Side-chain changes in a nanobody modelled against an HPr-rel-A system PqqD family protein

The starting design was a 124-residue nanobody that sat with its CDR3 loop along a strand of the target, an HPr-rel-A system PqqD family protein from Ignavibacteriota. Binding was never measured, and all structures and outcomes described here came from structure prediction.

Target sequence: MLNISIPKNLAVSDSGFLFLTSTGETFTLNEIGHFIFKQFQQNGTLEDVKKKVVQEYDVDPASLEKDLDDFIGQLKAYNLVETK

Starting design: QVQLQESGGGLVQPGGSLRLSCAASGFTIDDHALSWVRQAPGEGREWVSGISGGTGRIDYADSVKGRFTIARDNVKNTLYLLMDSLKSDDTAVYYCAKLREIAYGGYVGTAESWGQGTQVTVSS

Backbone model:
């Protein structure tokens, strides 16, 4: 099971504004992305995140796996999450 | 070509107020997330406040919450930072930034963009 953690050098606002203190780079997340990111901040598993996304949003379950993988991949590429 | 131009900085006494402006061109301000970021002399950059595109979700750093107000005027395509109860710790160059969006169910947005900054000095 992939573990997602939040880097210590990342500041996260309650509304989903992200700031890398090490580089000064700034980011924002869309509503669903922010919802997902909050689950990772709370040490939620990927399985829990998938269940919560389906419960809270009218997302296509068939595309959920790919869209979540793509989102996490983007987060990793910008050093906004770590995987272990 | 995206451009951001800050203005409204200056010298102010502690407890005073200023309004910073960020005139945007090359994009529609309410379609994108924007932030104010500041940098004090000899310090790293510090995120101050942000407003999301569309619905306009707003957030503030704890250090300025209750004293600063972010706002946008879609007609003038301009972002504002209304700064009240200023302290010496607020002395910094203030930048307006267009943020990179990372989206579930979308694709990678455009690169972030920064203005040139405007100096705010709070001194007695």
């Amino acid at each position: 099971m992939l573990n997602i953690s939040i880097p210590k050098n990342l500041a996260v606002s309650d509304s989903g504004f992200l700031f890398l203190t090490s580089t000064g780079e700034t980011f924002t997340l869309n509503e669903i992305g922010h919802f997902i990111f909050k689950q990772f901040q709370q040490n939620g598993t990927l399985e829990d995140v998938k269940k919560k996304v389906v419960q809270e949003y009218d997302v296509d379950p068939a595309s959920l796996e790919k869209d979540l993988d793509d989102f996490i991949g983007q987060l990793k590429a910008y050093n906004l999450v770590e995987t272990k | 070509q995206v451009q951001l131009q800050e203005s409204g900085g200056g010298l102010v006494q502690p407890g005073g107020s200023l309004r910073l402006s960020c005139a945007a061109s090359g994009f529609t301000i309410d379609d994108h997330a924007l932030s104010w970021v500041r940098q004090a002399p000899g310090e790293g950059r510090e995120w101050v406040s942000g407003i999301s595109g569309g619905t306009g979700r707003i957030d503030y750093a704890d250090s300025v919450k209750g004293r600063f107000t972010i706002a946008r005027d879609n007609v003038k395509n301009t972002l504002y930072l209304l700064m009240d109860s200023l302290k010496s710790d607020d002395t910094a160059v203030y930048y307006c930034a267009k943020l990179r969006e990372i989206a579930y169910g979308g694709y990678v947005g455009t690169a972030e963009s920064w203005g040139q900054g405007t100096q705010v000095t709070v001194s007695s």

Residues are numbered sequentially along each chain, not by an antibody scheme. Binder residues 99 to 102 followed the target strand from T26 to L29, while binder I102 and Y104 reached the adjoining helices. CDR2 and framework W47 met a second patch, between target S13 and F19. Each candidate was made from, and compared with, the best design at that point, called the parent sequence.

The first candidate carried D59T+E101S. Binder D59 had hydrogen-bonded to target S13, S15 and the backbone of D14 and S15, while binder E101 had rested on target T28. In terms of binding the target, the pair was predicted to make the binder far inferior to the parent sequence. No reliable pose emerged. Threonine may have been unable to maintain the aspartate's hydrogen bonds, although neither change was tested alone.

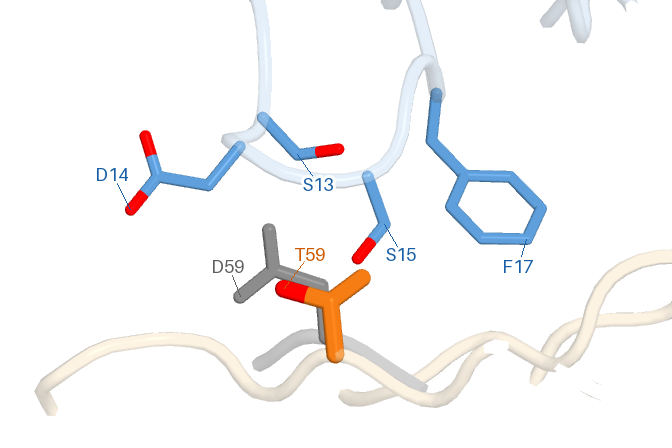
D59T beside target S13, D14, S15 and F17, with the old side chain gray, the new one orange and target residues blue. The close-ups each come from a single predicted structure, whose polar contacts are dashed; the text goes by what most predictions agree on, which may be fewer bonds.

E112N replaced a binder glutamate that hydrogen-bonded to both the side chain and backbone of target T26 but lay near the like charge of target E25. Predicted binding by the variant trailed that of the parent sequence. N112 kept only the bond to the backbone, suggesting that the lost side-chain bond was worth more than any relief from repulsion.

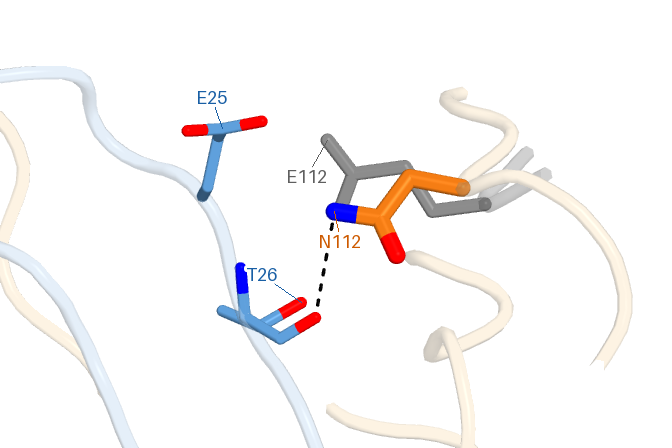
E112N with target E25 and T26.

L99K put lysine in place of a CDR3 leucine that lay against target F17, T26, F27 and T28. In this model, the change appeared to leave the binder much worse at binding the target. The complex could not be placed with confidence, plausibly because burying a positive charge on this uncharged, partly aromatic surface was costly.

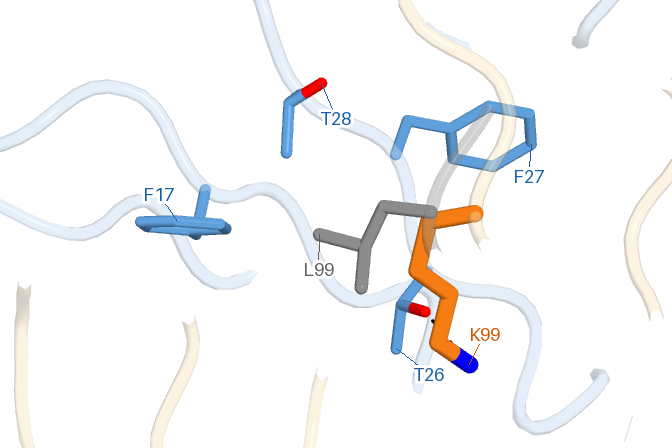
L99K with target F17, T26, F27 and T28.

I102Q altered the binder isoleucine nestled among target F27, L29, F71, Q74 and Y78. The resulting binder was predicted to be far inferior to the parent sequence, and it had no dependable pose. A polar amide was probably a poor substitute for branched hydrocarbon in this largely hydrophobic pocket between strand and helix.

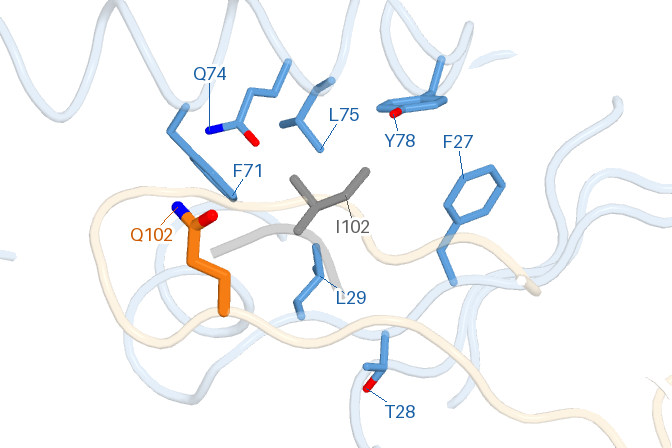
I102Q overlaid on the parent pose, among target F27, T28, L29, F71, Q74, L75 and Y78.

A103I+Y104K changed adjacent CDR3 residues. A103 had touched target N30, and Y104 had lain against target I32, I36, L64, D67, L68 and F71. Computed binding fell far behind that of the parent sequence, with no credible arrangement of the complex. Exchanging an aromatic ring for a charge on these mostly nonpolar helical surfaces was a likely cause, though A103I may have contributed.

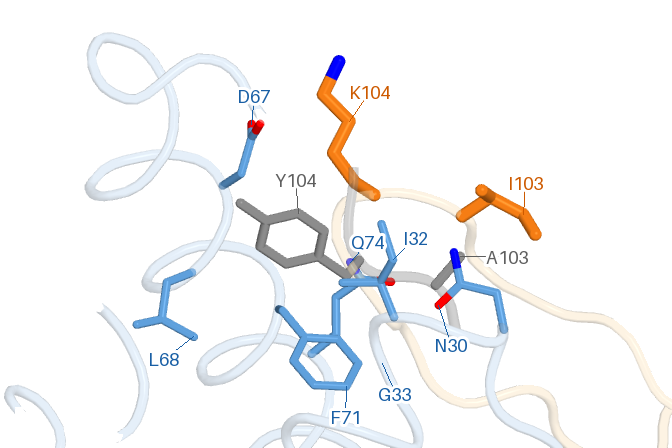
A103I+Y104K overlaid on the parent pose, near target N30, I32, D67, L68 and F71.

A103R placed arginine at the same small binder residue beside target N30. In this model, the change appeared to leave the binder better at binding the target, and it was carried forward. R103 still touched N30 and formed a hydrogen bond from its own backbone to target Q74, while binder Y104 lost contact with target L64. Because the new bond involved the main chain, arginine may have helped indirectly by adjusting how the loop sat.

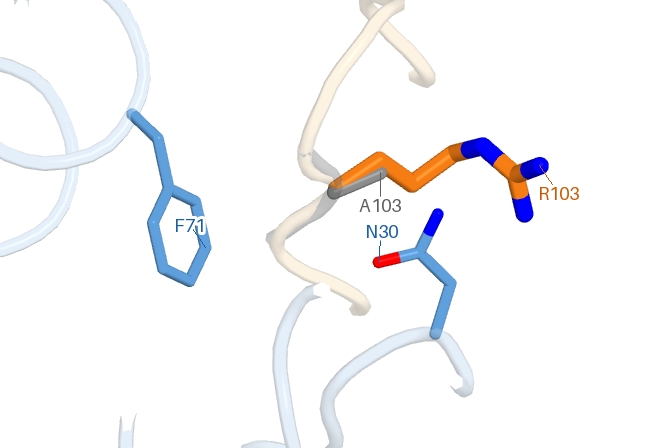
A103R with target N30 and F71.

L99F+I102D changed the binder leucine lying on target F17 and T26 to T28, along with the isoleucine in the neighbouring pocket. For target binding, the pair was predicted to make the binder far inferior to the parent sequence. F99 retained the leucine's partners, but D102 made no stable contact, the backbone bonds from that position to target T28 and N30 disappeared, and the binder shifted. Exclusion of a carboxylate from the pocket would agree with I102Q, although the effect of L99F was not isolated.

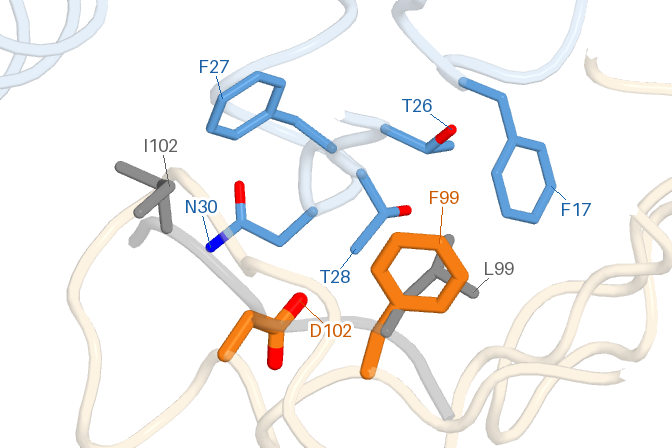
L99F+I102D with the parent overlaid on the variant's pose, near target F17, T26, F27, T28 and N30.

S52T added a methyl group to a CDR2 serine that only grazed target F17. Modelled binding by the variant resembled that of the parent sequence, and serine was retained. T52 settled against F17, and binder Y104 regained target L64, but these added contacts apparently counted for little.

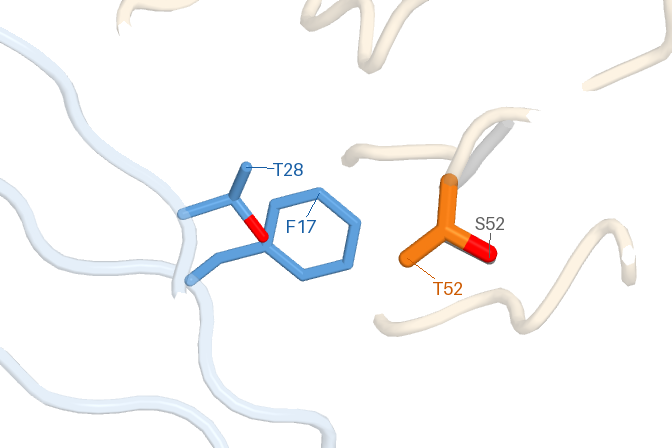
S52T with target F17 and T28.

Y104F removed the hydroxyl from the binder tyrosine lying against target I32, I36, D67, L68 and F71. In the model, this appeared to leave the binder worse at binding the target. F104 kept all those partners and its backbone bond to target N30, and it also reached target L64, so the contacts did not explain the result. The hydroxyl may have suited the polar edge near D67, but no such bond was seen.

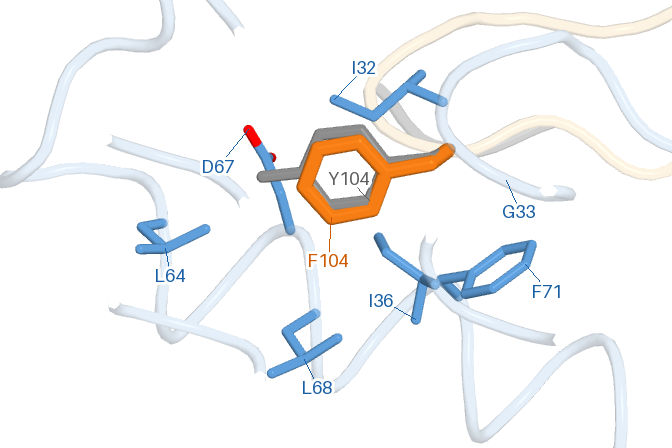
Y104F among target I32, G33, I36, L64, D67, L68 and F71.

A97T+E101L changed two CDR3 residues, an alanine at the fringe of target T26 and a glutamate resting on target T28. The pair was predicted to make the binder superior to the parent sequence, and both changes were kept alongside A103R. L101 reached target L29 as well as T28, whereas T97 remained marginal. Binder W47 and W114 lost contact with target S13 and T26, respectively. Broader nonpolar packing by leucine was a plausible explanation, but the credit could not be divided.

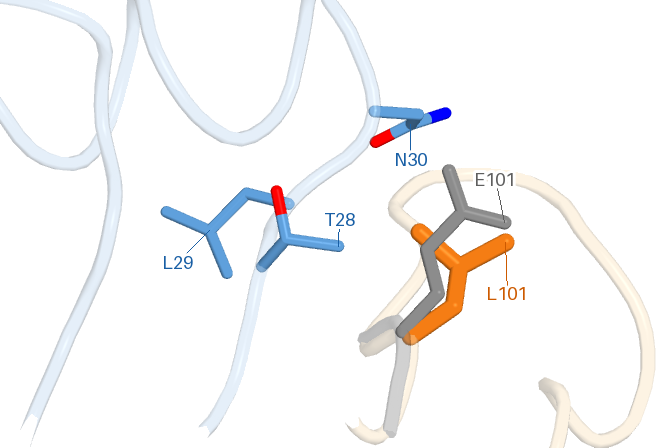
E101L with target T28, L29 and N30.

D59Y+E112R replaced two acidic binder residues, the first bonded to target S13 through S15 and the second bonded to target T26 near E25. Predicted binding lagged far behind that of the parent sequence, and no trustworthy pose was obtained. Arginine could in principle attract E25, but any such benefit was presumably outweighed by disrupted hydrogen bonds at one or both sites.

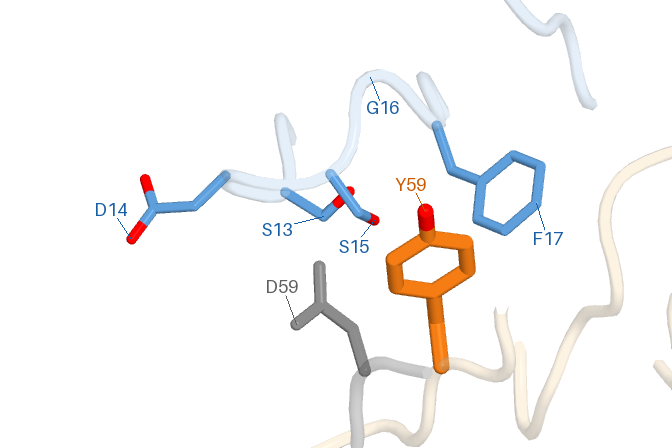
D59Y with target S13, D14, S15, G16 and F17.

D59H changed only the binder aspartate that engaged target S13, D14, S15 and F17. In this model, it appeared to leave the binder much worse at binding the target, and the position of the binder became uncertain. This single change showed that position 59 mattered in itself. A compact carboxylate can accept hydrogen bonds from closely spaced hydroxyls and backbone amides, an arrangement that a histidine ring probably could not reproduce.

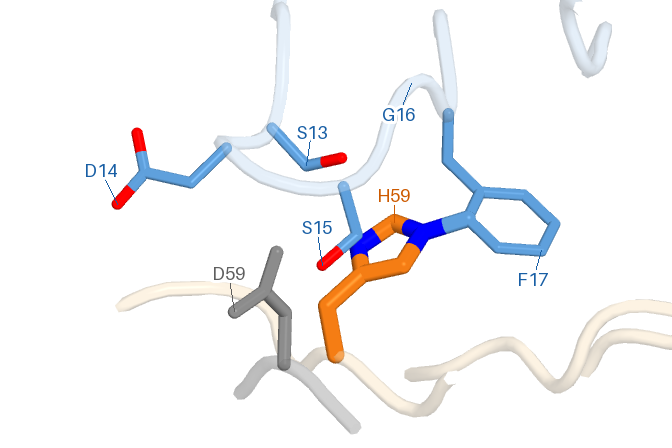
D59H with target S13, D14, S15, G16 and F17.

D59W+T97S put tryptophan at that same binder site and trimmed the threonine at the edge of target T26. As a binder of the target, this candidate was computed to be far inferior to the parent sequence. It yielded no convincing pose. The role of T97S was unresolved, but losing the aspartate's bonds would account for this result and for every other candidate altered at position 59.

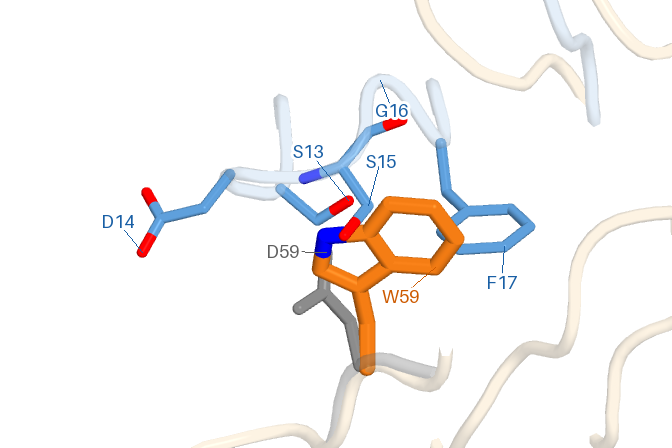
D59W overlaid on the parent pose, beside target S13, D14, S15, G16 and F17.

R100H+E112R combined two CDR3 changes. R100 had paired its backbone with target T26 and T28, lain against target F27 and Y78, and hydrogen-bonded to Y78, while E112 had bonded to T26. Modelled binding fell well short of that of the parent sequence, a large loss that left no reliable pose. Histidine may have lacked the reach of arginine, but E112R was never tested alone and could equally have been responsible.

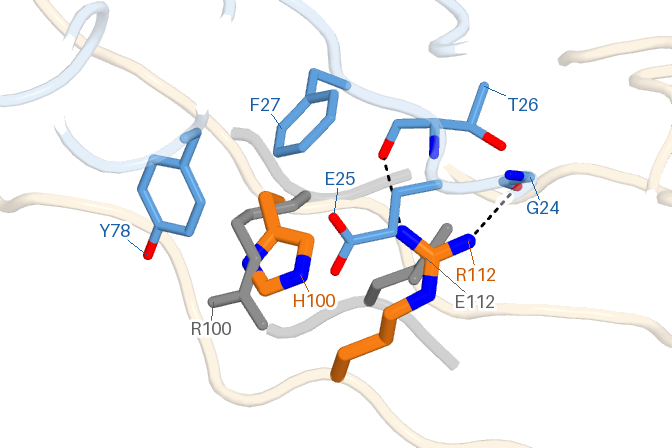
R100H+E112R with target G24, E25, T26, F27 and Y78.

T97V+R100M introduced nonpolar side chains at the binder threonine bordering target T26 and the arginine lying across target F27 and Y78. In this model, the pair appeared to leave the binder worse at binding the target. V97 stayed peripheral. M100 preserved the aromatic contacts and the backbone bond with target T28, but lost the hydrogen bonds to Y78 and the T26 backbone. Packing alone may therefore have replaced only part of the arginine's role, though T97V could also have mattered.

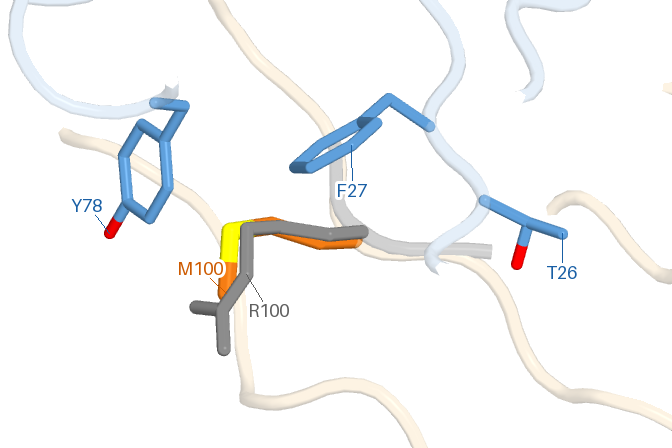
R100M with target T26, F27 and Y78.

L99H exchanged the binder leucine on target F17, T26, F27 and T28 for histidine. Predicted binding by the variant surpassed that of the parent sequence, and the change was carried forward. H99 kept the same partners and added a hydrogen bond to the backbone of F27, while binder T97 now packed against T26 and hydrogen-bonded to it. Unlike lysine, a flat and probably neutral ring seemed able to fill the site while satisfying a polar group on the strand.

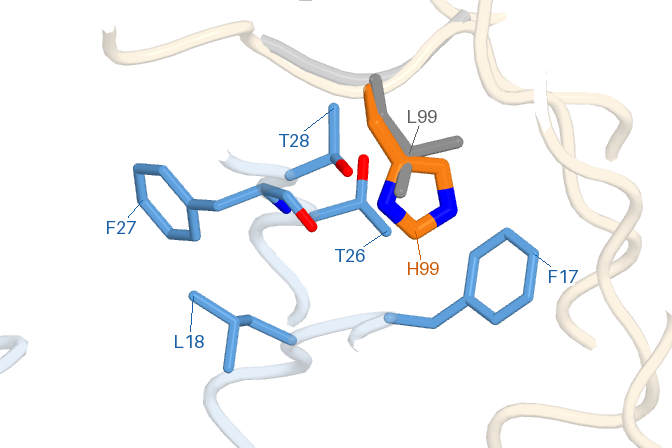
L99H with target F17, L18, T26, F27 and T28.

H99T+L101T put threonine in place of that binder histidine and of the leucine spanning target T28 and L29. In terms of binding, the pair was predicted to make the binder far inferior to the parent sequence. T99 hydrogen-bonded to target T26 but lost target F17 and the bond to the F27 backbone. T101 no longer reached L29, and binder T97 lost its hold on T26. The short side chains probably covered the strand too sparsely, though their separate effects were unknown.

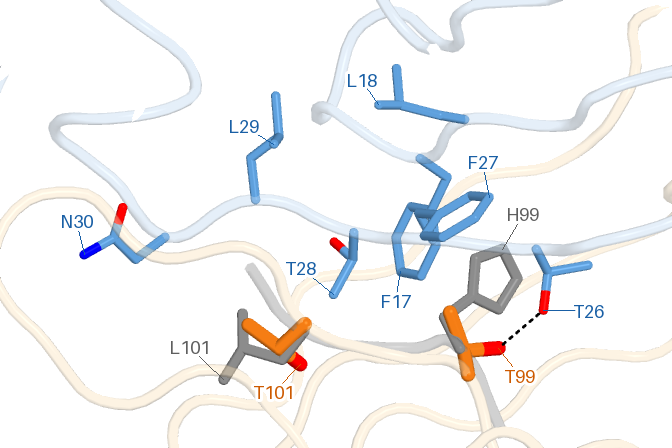
H99T+L101T with target F17, L18, T26, F27, T28, L29 and N30.

The highest-ranked design of the series carried A97T+L99H+E101L+A103R. It had a confidently modelled interface and was predicted to bind far better than the starting design.

Final design: QVQLQESGGGLVQPGGSLRLSCAASGFTIDDHALSWVRQAPGEGREWVSGISGGTGRIDYADSVKGRFTIARDNVKNTLYLLMDSLKSDDTAVYYCTKHRLIRYGGYVGTAESWGQGTQVTVSS

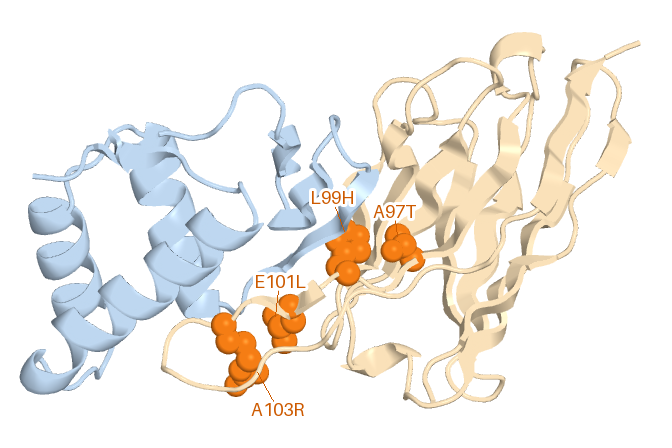
The whole final complex, with the target pale blue, the binder pale orange and side chains that differ from the start as orange spheres.

Overall, the predictions favored a binder that paired its CDR3 backbone with target T26 to N30 and was anchored on either side. On one side, they favored aspartate at binder position 59 for hydrogen bonds to target S13 through S15. On the other, they favored hydrophobic isoleucine at 102 in the pocket lined by target F27, L29, F71, L75 and Y78, and tyrosine over phenylalanine at 104 against the helices. Along the strand, the preferred binder residues combined close fit with hydrogen bonding: histidine at 99 and, despite nearby target E25, glutamate at 112. Arginine was preferred to alanine at 103, while support for binder T97, R100 and L101 came only from paired changes.

The predictions argued against replacing binder D59, putting polar or charged groups at 102, placing lysine at 99, or shortening 99 and 101 together. Lysine at 104 and arginine at 112 appeared only in poorly ranked pairs. An added contact, as with S52T, was not sufficient by itself, and the favored changes were those that extended packing or hydrogen bonding from CDR3 while leaving the anchors intact.